# Reviewing a minibinder interface on phosphopantetheine adenylyltransferase

A tyrosine, offering both an aromatic ring and a hydroxyl, stood out on the largely helical site examined here. The target was phosphopantetheine adenylyltransferase from unclassified Sphingobacteriales, possibly a single domain of the protein.

Target sequence: MTERIAVFPGSFDPITVGHIDLIERSLSIFDKVIVAIGINSQKQGYFPVDQRMKWLKELFGGNAQITVASYEGLTVDFCLQHNAKCIIRGVRNAADFDYERTIALLNTSMQSEVETILLPSAPQYSHISSTIVRELIRYKGNFSHLVPDCVTRDAT

Starting minibinder, 93 residues: SDDERRRLEERADRLLEVMRQFFAPLARDSAEEDAEAIRRILEIVDAGDVPAAKDEAAARADDRGDDRLWELIQIMLSILEQVIERERRARRR

Co-folded model of the target and the binder:
């Protein structure tokens, strides 16, 4: 049987405990997961890409089933370059589903060999987003329960 | 090759059709100011000027701040531009 590899793309700006839950659950489905920061918008992230990569490597560098990467260009082409036939995304609510379904349809229209799998967020994480974390950081609120310790350490 | 070039052209055409199917209900279901902007962007795309459509969408995204709708539109236009650029490179081979 061929090794099952998936790409979990995202901005991870910053990575949250919700992302970690989804990434870890995806390893029950796939043999390997590539956690990848896509660099294809001209919009500056809140955190530098190098910082976001450092957090991902700190969290996942000890897990042989997880590769951390960054890429430019189309996610489907990155998938094919790495022999990954699946994209994984999480959905917290109906709005996320509509958004992710649209992107999945575009990706399939560009490369039919790459499928998208949508994992529902666990109920306890469904209110957590990088956007909320960034707002709390901006207004000096408590965000430490929403992110891994390395993000709390470096963002405060 | 001619087969590779044909596949790339078909990929761009399919992507354009999916985007048109997405833009029409977005315009219908949005507040009038957003609906007007979405229709203008579609006209620019139909005229073949995806870079101009991206510039228009980026300006709207900046005005709207953290708006999921305009973020999605920007991503779609960026994907379309990349597909068209690959088709253009394939024609030069």
């Amino acid at each position: 049987m061929t090794e099952r590899i998936a790409v979990f793309p995202g901005s991870f700006d910053p990575i949250t405990v919700g992302h970690i839950d989804l990434i870890e659950r995806s390893l029950s489905i796939f043999d390997k997961v590539i956690v990848a920061i896509g660099i294809n918008s001209q919009k500056q992230g809140y955190f530098p890409v190098d910082q976001r990569m450092k957090w991902l490597k700190e969290l996942f560098g000890g897990n042989a089933q997880i590769t951390v990467a960054s890429y430019e260009g189309l996610t489907v082409d990155f998938c094919l370059q790495h022999n990954a036939k699946c994209i994984i995304r999480g959905v917290r609510n109906a709005a996320d589903f509509d958004y992710e379904r649209t992107i999945a349809l575009l990706n399939t229209s560009m490369q039919s060999e790459v499928e998208t799998i949508l994992l529902p967020s666990a109920p306890q994480y469904s209110h957590i987003s990088s956007t909320i974390v960034r707002e709390l950081i901006r207004y000096k609120g408590n965000f430490s329960h929403l992110v891994p310790d390395c993000v709390t350490r470096d963002a405060t | 090759s001619d087969d590779e070039r044909r596949r790339l052209e078909e990929r761009a055409d399919r992507l354009l059709e999916v985007m048109r199917q997405f833009f029409a209900p977005l315009a219908r279901d949005s507040a009038e100011e957003d609906a007007e902007a979405i229709r203008r962007i579609l006209e620019i795309v139909d005229a073949g000027d995806v870079p101009a459509a991206k510039d228009e969408a980026a300006a709207r995204a900046d005005d709207r701040g953290d708006d999921r709708l305009w973020e999605l539109i920007q991503i779609m236009l960026s994907i379309l531009e990349q597909v068209i650029e690959r088709e253009r490179r394939a024609r030069r081979r």

Nothing was assayed; every structure and every effect on binding was a model's prediction. Each variant was built on the running best and compared with it, and all swaps were in the binder.

## Binder helices 1 and 4

The first variant, p.Arg14Ile/p.Phe22Asp/p.Glu71Ile, changed two residues in helix 1 and one in helix 4. Their original contacts were unknown because the starting design could not be placed reliably on the target. On this prediction, the swaps made binding weaker. The variant could not be placed either, leaving no contacts to explain the result, and the start remained the running best.

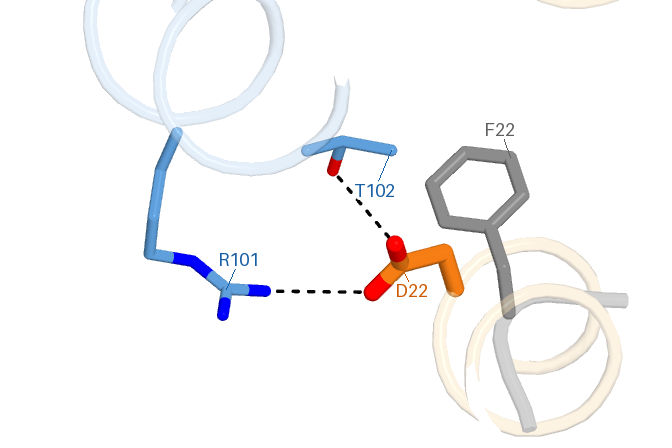
The p.Phe22Asp swap, with the old side chain in gray, the new one in orange, and target Arg101 and Thr102 in blue. In every panel, a dashed line is a polar contact in that particular model; a bond that most other predictions lack is treated as absent in the text.

Next, p.Leu15Ala/p.Glu71Asp/p.Ile75Asn altered the same helices, again with no known prior contacts. These swaps seemed to help predicted binding greatly, and the variant became the running best. A defined pose emerged: binder Asp71 and Asn75 both hydrogen-bonded to target Tyr99, Asn75 also lay against target Ile103, and binder Ala15 grazed target Leu106 and Ser109. Short polar partners for the tyrosine may have helped seat helix 4, although no swap was tested alone.

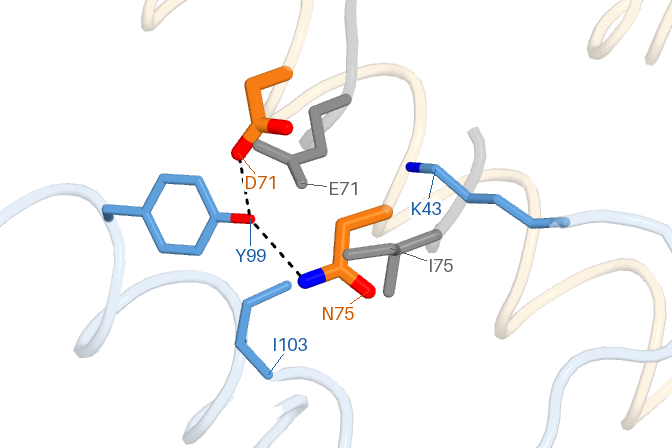
The p.Glu71Asp/p.Ile75Asn swaps beside target Lys43, Tyr99 and Ile103.

## Around target Asp77 and Tyr99

In helix 1, p.Arg11Asn replaced an arginine that formed a salt bridge with target Asp77 and rested on target Met110. For binding, the swap was predicted to be detrimental, and it was dropped. Binder Asn11 only brushed target Ser109 and Met110, and the pose shifted. Binder Asp66 and Asp71 gained salt bridges to target Arg134 and Lys43, respectively, while Asp71 lost its bond to the tyrosine and binder Leu72 left target Thr102. Asparagine probably lacked the reach and charge to hold the earlier arrangement.

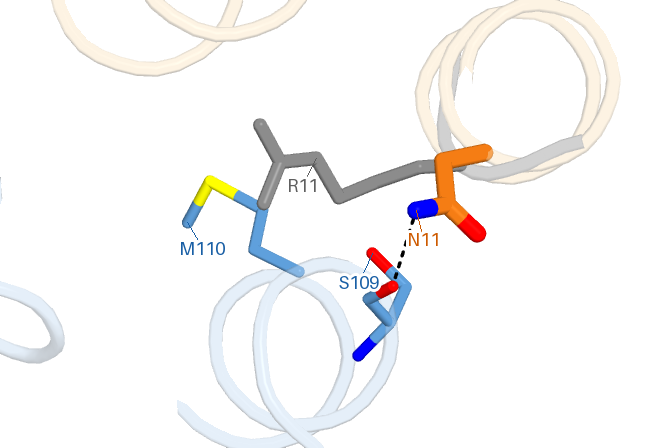
The p.Arg11Asn swap near target Ser109 and Met110, with the old binder laid onto the new pose.

The variant p.Ala15Asn/p.Asp71Leu/p.Leu72Phe replaced the alanine near target Leu106 and Ser109, the aspartate bonded to target Tyr99, and a leucine nestled among target Tyr99, Thr102 and Ile103. The computed binding verdict was strongly unfavorable, so the running best stood. No reliable pose remained. Crowding and the loss of a polar partner were plausible causes, but no contacts could confirm them.

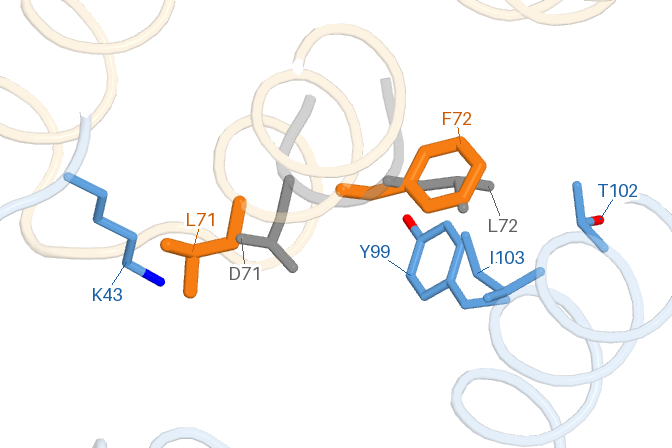
The p.Asp71Leu/p.Leu72Phe swaps with target Lys43, Tyr99, Thr102 and Ile103.

With p.Arg11Phe/p.Asn75Gln/p.Ser78Leu, the changes fell on the arginine paired with target Asp77, the asparagine bonded to target Tyr99, and a serine skimming target Asn40. Predicted binding came out weaker, and none was kept. Binder Phe11 retained target Met110 without the salt bridge, and binder Gln75 lost the hydrogen bond. New packing between binder Leu78 and target Asn40 apparently failed to compensate.

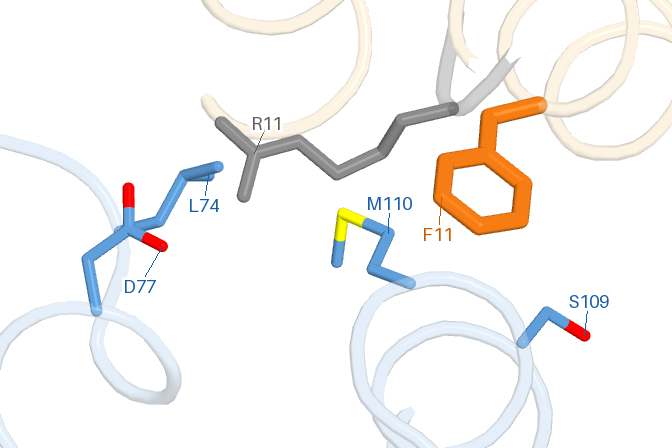
The p.Arg11Phe swap among target Leu74, Asp77, Ser109 and Met110.

## The target's Leu74 loop and nearby hydrophobic surface

In helix 4, p.Asn75Phe/p.Glu81Arg/p.Gln82Glu replaced the tyrosine's asparagine partner, a glutamate without a steady contact, and a glutamine bonded to the backbone of target Leu74. The combination appeared to hurt modelled binding and was set aside. Binder Phe75 still met target Ile103, and binder Arg81 grazed target Gln42. The backbone bond and both bonds to target Tyr99 disappeared, however, as did packing between binder Ile79 and target Ile103. Those losses together may have accounted for the decline.

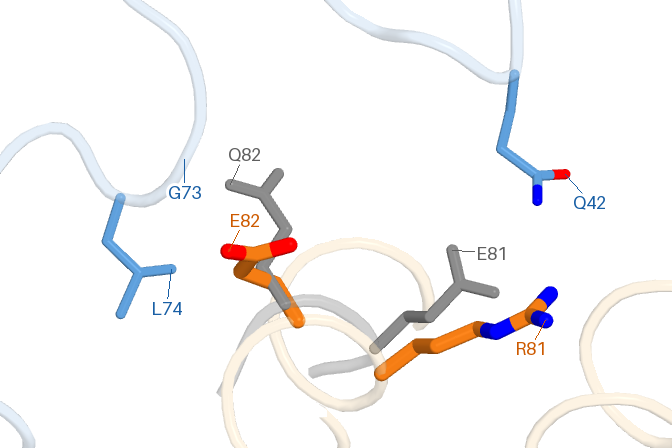
The p.Glu81Arg/p.Gln82Glu swaps near target Gln42, Gly73 and Leu74.

The pair p.Val18Met/p.Ile79Val enlarged a helix 1 residue touching target Leu106 and Ser109, and trimmed a helix 4 residue spanning target Ile103, Leu106 and Met110. Its expected effect on binding was detrimental, leaving the running best unchanged. Binder Met18 additionally reached target Leu105, but binder Val79 lost target Ile103. The shorter side chain may have covered this hydrophobic patch less well.

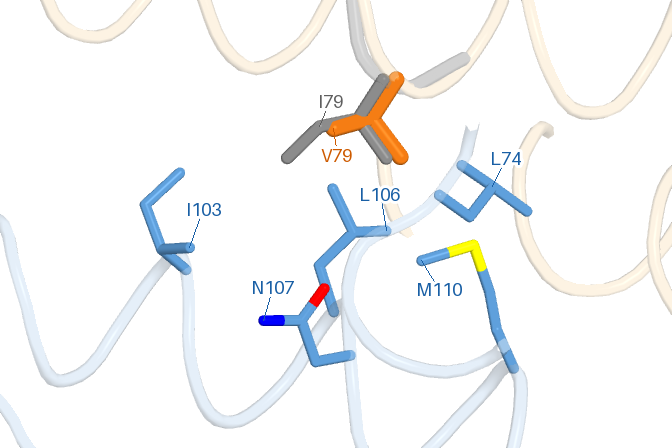
The p.Ile79Val swap facing target Ile103, Leu106 and Met110.

## Charged residues at the rim

The single swap p.Gln74Glu changed a helix 4 glutamine with no consistent target partner. The predicted verdict on binding was favorable, making this the running best. Binder Glu74 formed a salt bridge with Lys43 in a target loop. Adding a complementary charge at nearly the same size likely explained the gain, which came even though binder Asp71 lost its bond to target Tyr99.

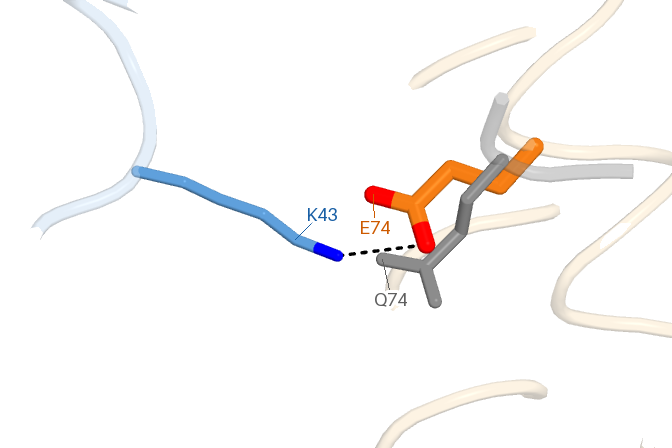
The p.Gln74Glu swap beside target Lys43.

Before p.Phe22Gln/p.Arg68Met/p.Gln82Glu, the phenylalanine lay against target Thr102 and Leu105, and the glutamine against target Gly73 and Leu74. The helix 4 arginine touched target Tyr99 and paired with target Asp96, but sat near the positive target Arg92. In the model, the swaps made binding much stronger, and all were carried forward. Binder Met68 packed against target Ala95 and Tyr99, binder Gln22 kept target Thr102, and binder Val18 picked up target Leu105. Trading charge repulsion for neutral packing may have helped, though this was not isolated. Binder Glu82, also present in an earlier losing variant, kept its loop contacts.

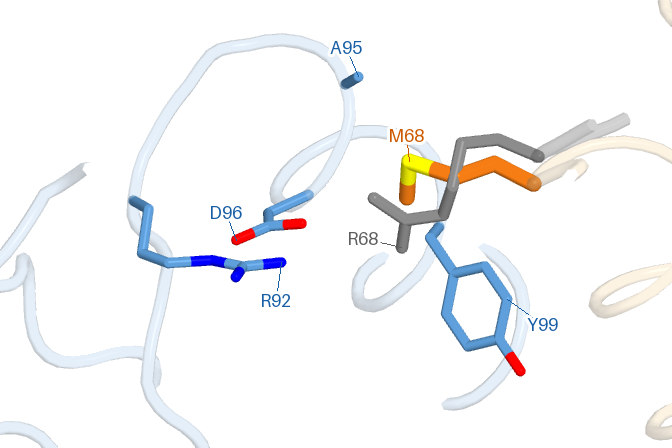
The p.Arg68Met swap among target Arg92, Ala95, Asp96 and Tyr99.

## The hydrophobic center and outlying binder helices

The variant p.Lys54Glu/p.Ile79Glu replaced a helix 3 lysine hydrogen-bonded to target Gln42 and the isoleucine covering target Ile103, Leu106 and Met110. It seemed to hurt predicted binding and was discarded. Binder Glu54 lost the hydrogen bond, binder Glu79 retained only target Leu106, and helix 1 lost some packing. A carboxylate was probably a poor match for so nonpolar a surface.

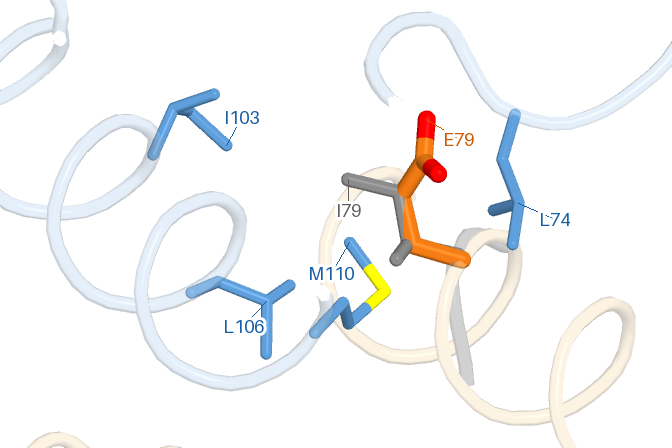
The p.Ile79Glu swap with target Leu74, Ile103, Leu106 and Met110.

On helix 2, p.Arg40Glu reversed the charge of a residue with no lasting target contact. As far as computed binding went, it was about neutral and was not adopted. The glutamate found no partner either, which likely explained the indifference, although binder Val18 lost contact with target Leu106.

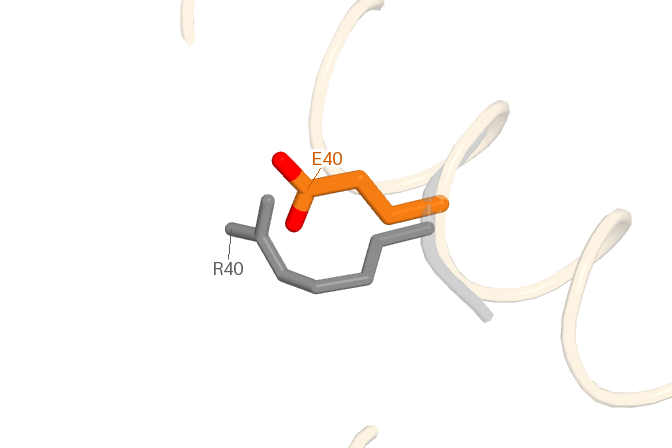
The p.Arg40Glu swap, with no target residue close enough to draw.

In p.Met19Leu/p.Leu72Tyr/p.Glu82Ser, the outgoing methionine had grazed target Leu106, the leucine had met target Tyr99, Thr102 and Ile103, and the glutamate had rested on target Gly73 and Leu74. The modelled binding verdict was heavily unfavorable, and the running best held. The binder could no longer be placed with confidence. An aromatic ring at binder position 72 was again a suspect, but the accompanying swaps prevented a firm assignment.

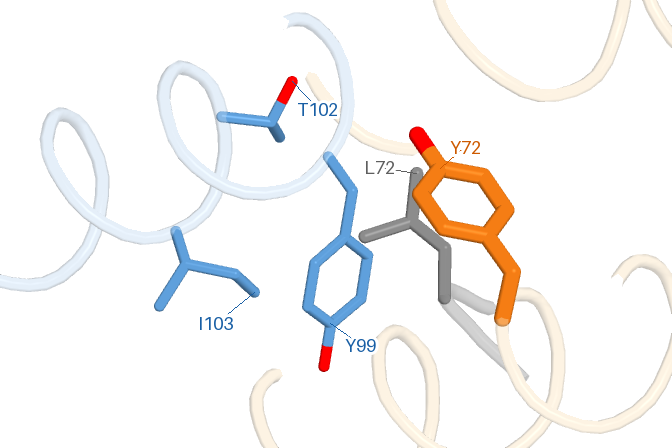
The p.Leu72Tyr swap beside target Tyr99, Thr102 and Ile103.

## The partners of target Asp77

The swaps p.Arg11Met/p.Glu36Arg/p.Arg64Lys changed the arginine contacting target Asp77 and Met110, plus residues in helices 2 and 3 without steady partners. Binding was predicted to weaken, so they were not retained. Binder Met11 kept the packing but lost the salt bridge, binder Val83 left target Met110, and the other two new residues stayed unengaged. As with asparagine and phenylalanine here, the missing positive charge was a likely cost.

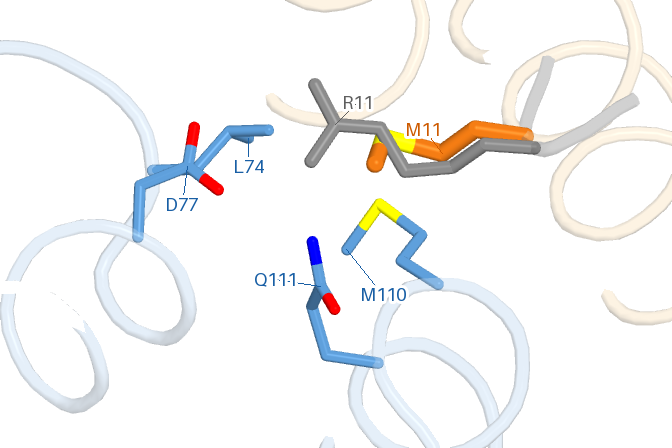
The p.Arg11Met swap near target Leu74, Asp77, Met110 and Gln111.

Then p.Met19Ile/p.Arg86Gln replaced the methionine skimming target Leu106 and a helix 4 arginine that also formed a salt bridge with target Asp77. The pair appeared to help computed binding and became the running best. Binder Gln86 hydrogen-bonded to the aspartate, while binder Ile19 remained marginal to the interface. Perhaps one arginine sufficed at target Asp77, but the contacts did not clearly explain the gain.

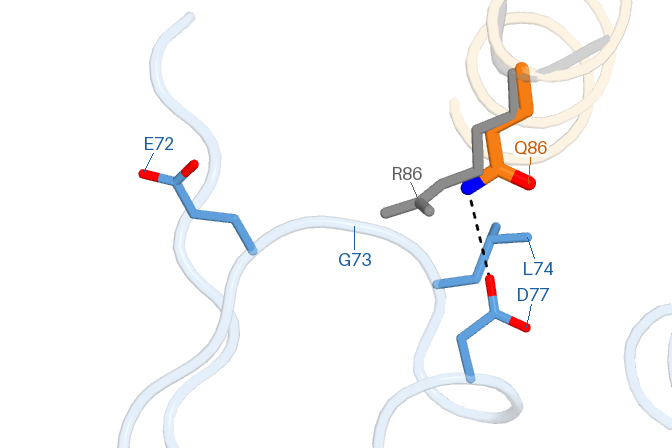
The p.Arg86Gln swap with target Glu72, Gly73, Leu74 and Asp77.

## Around target Thr102 and Gln42

The variant p.Val18Glu/p.Gln22Val/p.Leu72Tyr altered the valine on target Leu105 and Leu106, the glutamine now bonded to target Arg101, and the leucine among target Tyr99, Thr102 and Ile103. It was predicted to be highly detrimental to binding and was dropped. The new residues lost target Leu105, Arg101 and Thr102, respectively. Binder Asn75 also lost target Tyr99 and Ile103, although binder Met76 gained the latter. The bulky tyrosine may have unsettled helix 4, with the helix 1 swaps possibly adding to the damage.

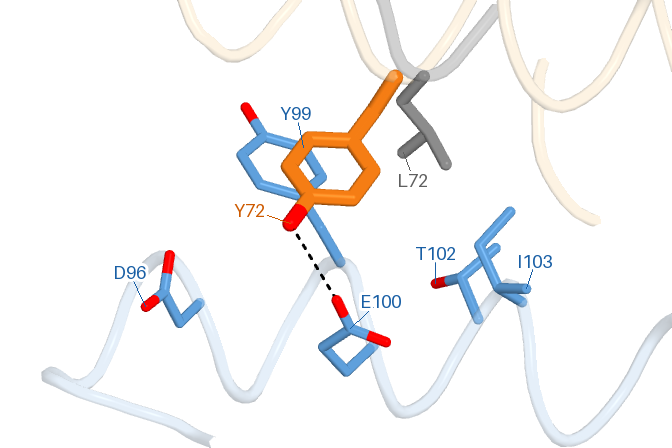
The p.Leu72Tyr swap among target Asp96, Tyr99, Glu100, Thr102 and Ile103.

In helix 3, p.Lys54Arg replaced the lysine hydrogen-bonded to target Gln42. The predicted binding verdict was essentially neutral, and the lysine stayed. Binder Arg54 made the same bond, suggesting that either long donor could serve.

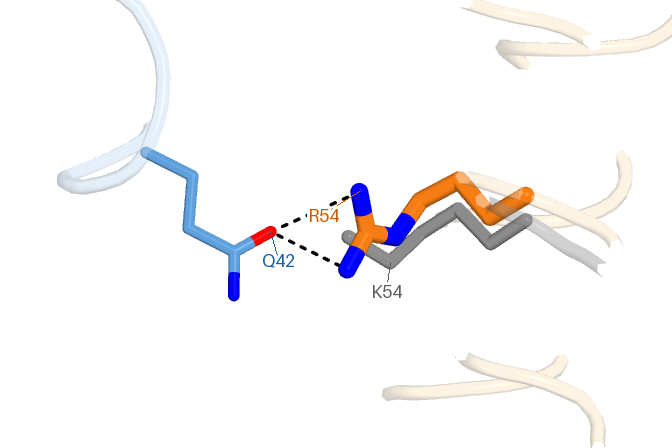
The p.Lys54Arg swap beside target Gln42.

## The interface as a whole

The overall best design carried p.Leu15Ala/p.Met19Ile/p.Phe22Gln/p.Arg68Met/p.Glu71Asp/p.Gln74Glu/p.Ile75Asn/p.Gln82Glu/p.Arg86Gln. It had a confidently modelled interface and was predicted to bind far better than the start.

Final sequence: SDDERRRLEERADRALEVIRQQFAPLARDSAEEDAEAIRRILEIVDAGDVPAAKDEAAARADDRGDDMLWDLIENMLSILEEVIEQERRARRR

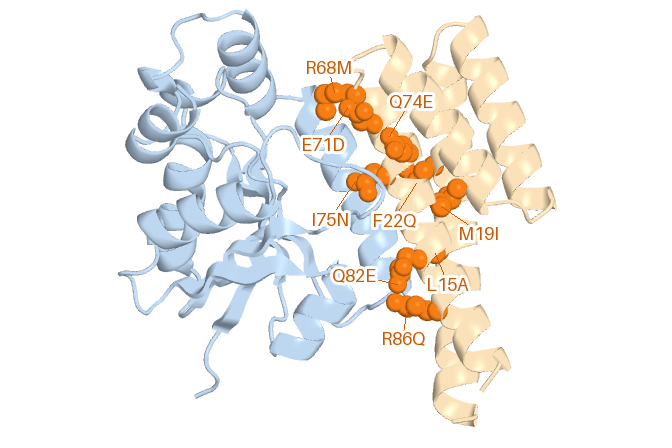
The whole final complex, with the target in pale blue, the binder in pale orange, and side chains that differ from the start as orange spheres.

The predictions favored aliphatic side chains along the target surface from Tyr99 to Met110, supplied by binder Ala15, Val18, Met68, Leu72, Met76, Ile79 and Val83. Around these they favored polar partners: binder Asn75 for target Tyr99, binder Arg11 and Gln86 for target Asp77, binder Glu74 for target Lys43, and binder Gln22 for target Arg101. Lysine or arginine at binder position 54 suited target Gln42. The preferences for binder Arg11 and Glu74 had the support of single swaps, whereas the others rested on combined swaps or contacts alone.

The predictions argued against removing the charge at binder position 11. With less certainty about individual causes, they also disfavored aromatic rings at binder position 72, larger replacements for the asparagine at 75, a shorter side chain at 79, and carboxylates at 18 or 79, where the target presented a hydrophobic surface.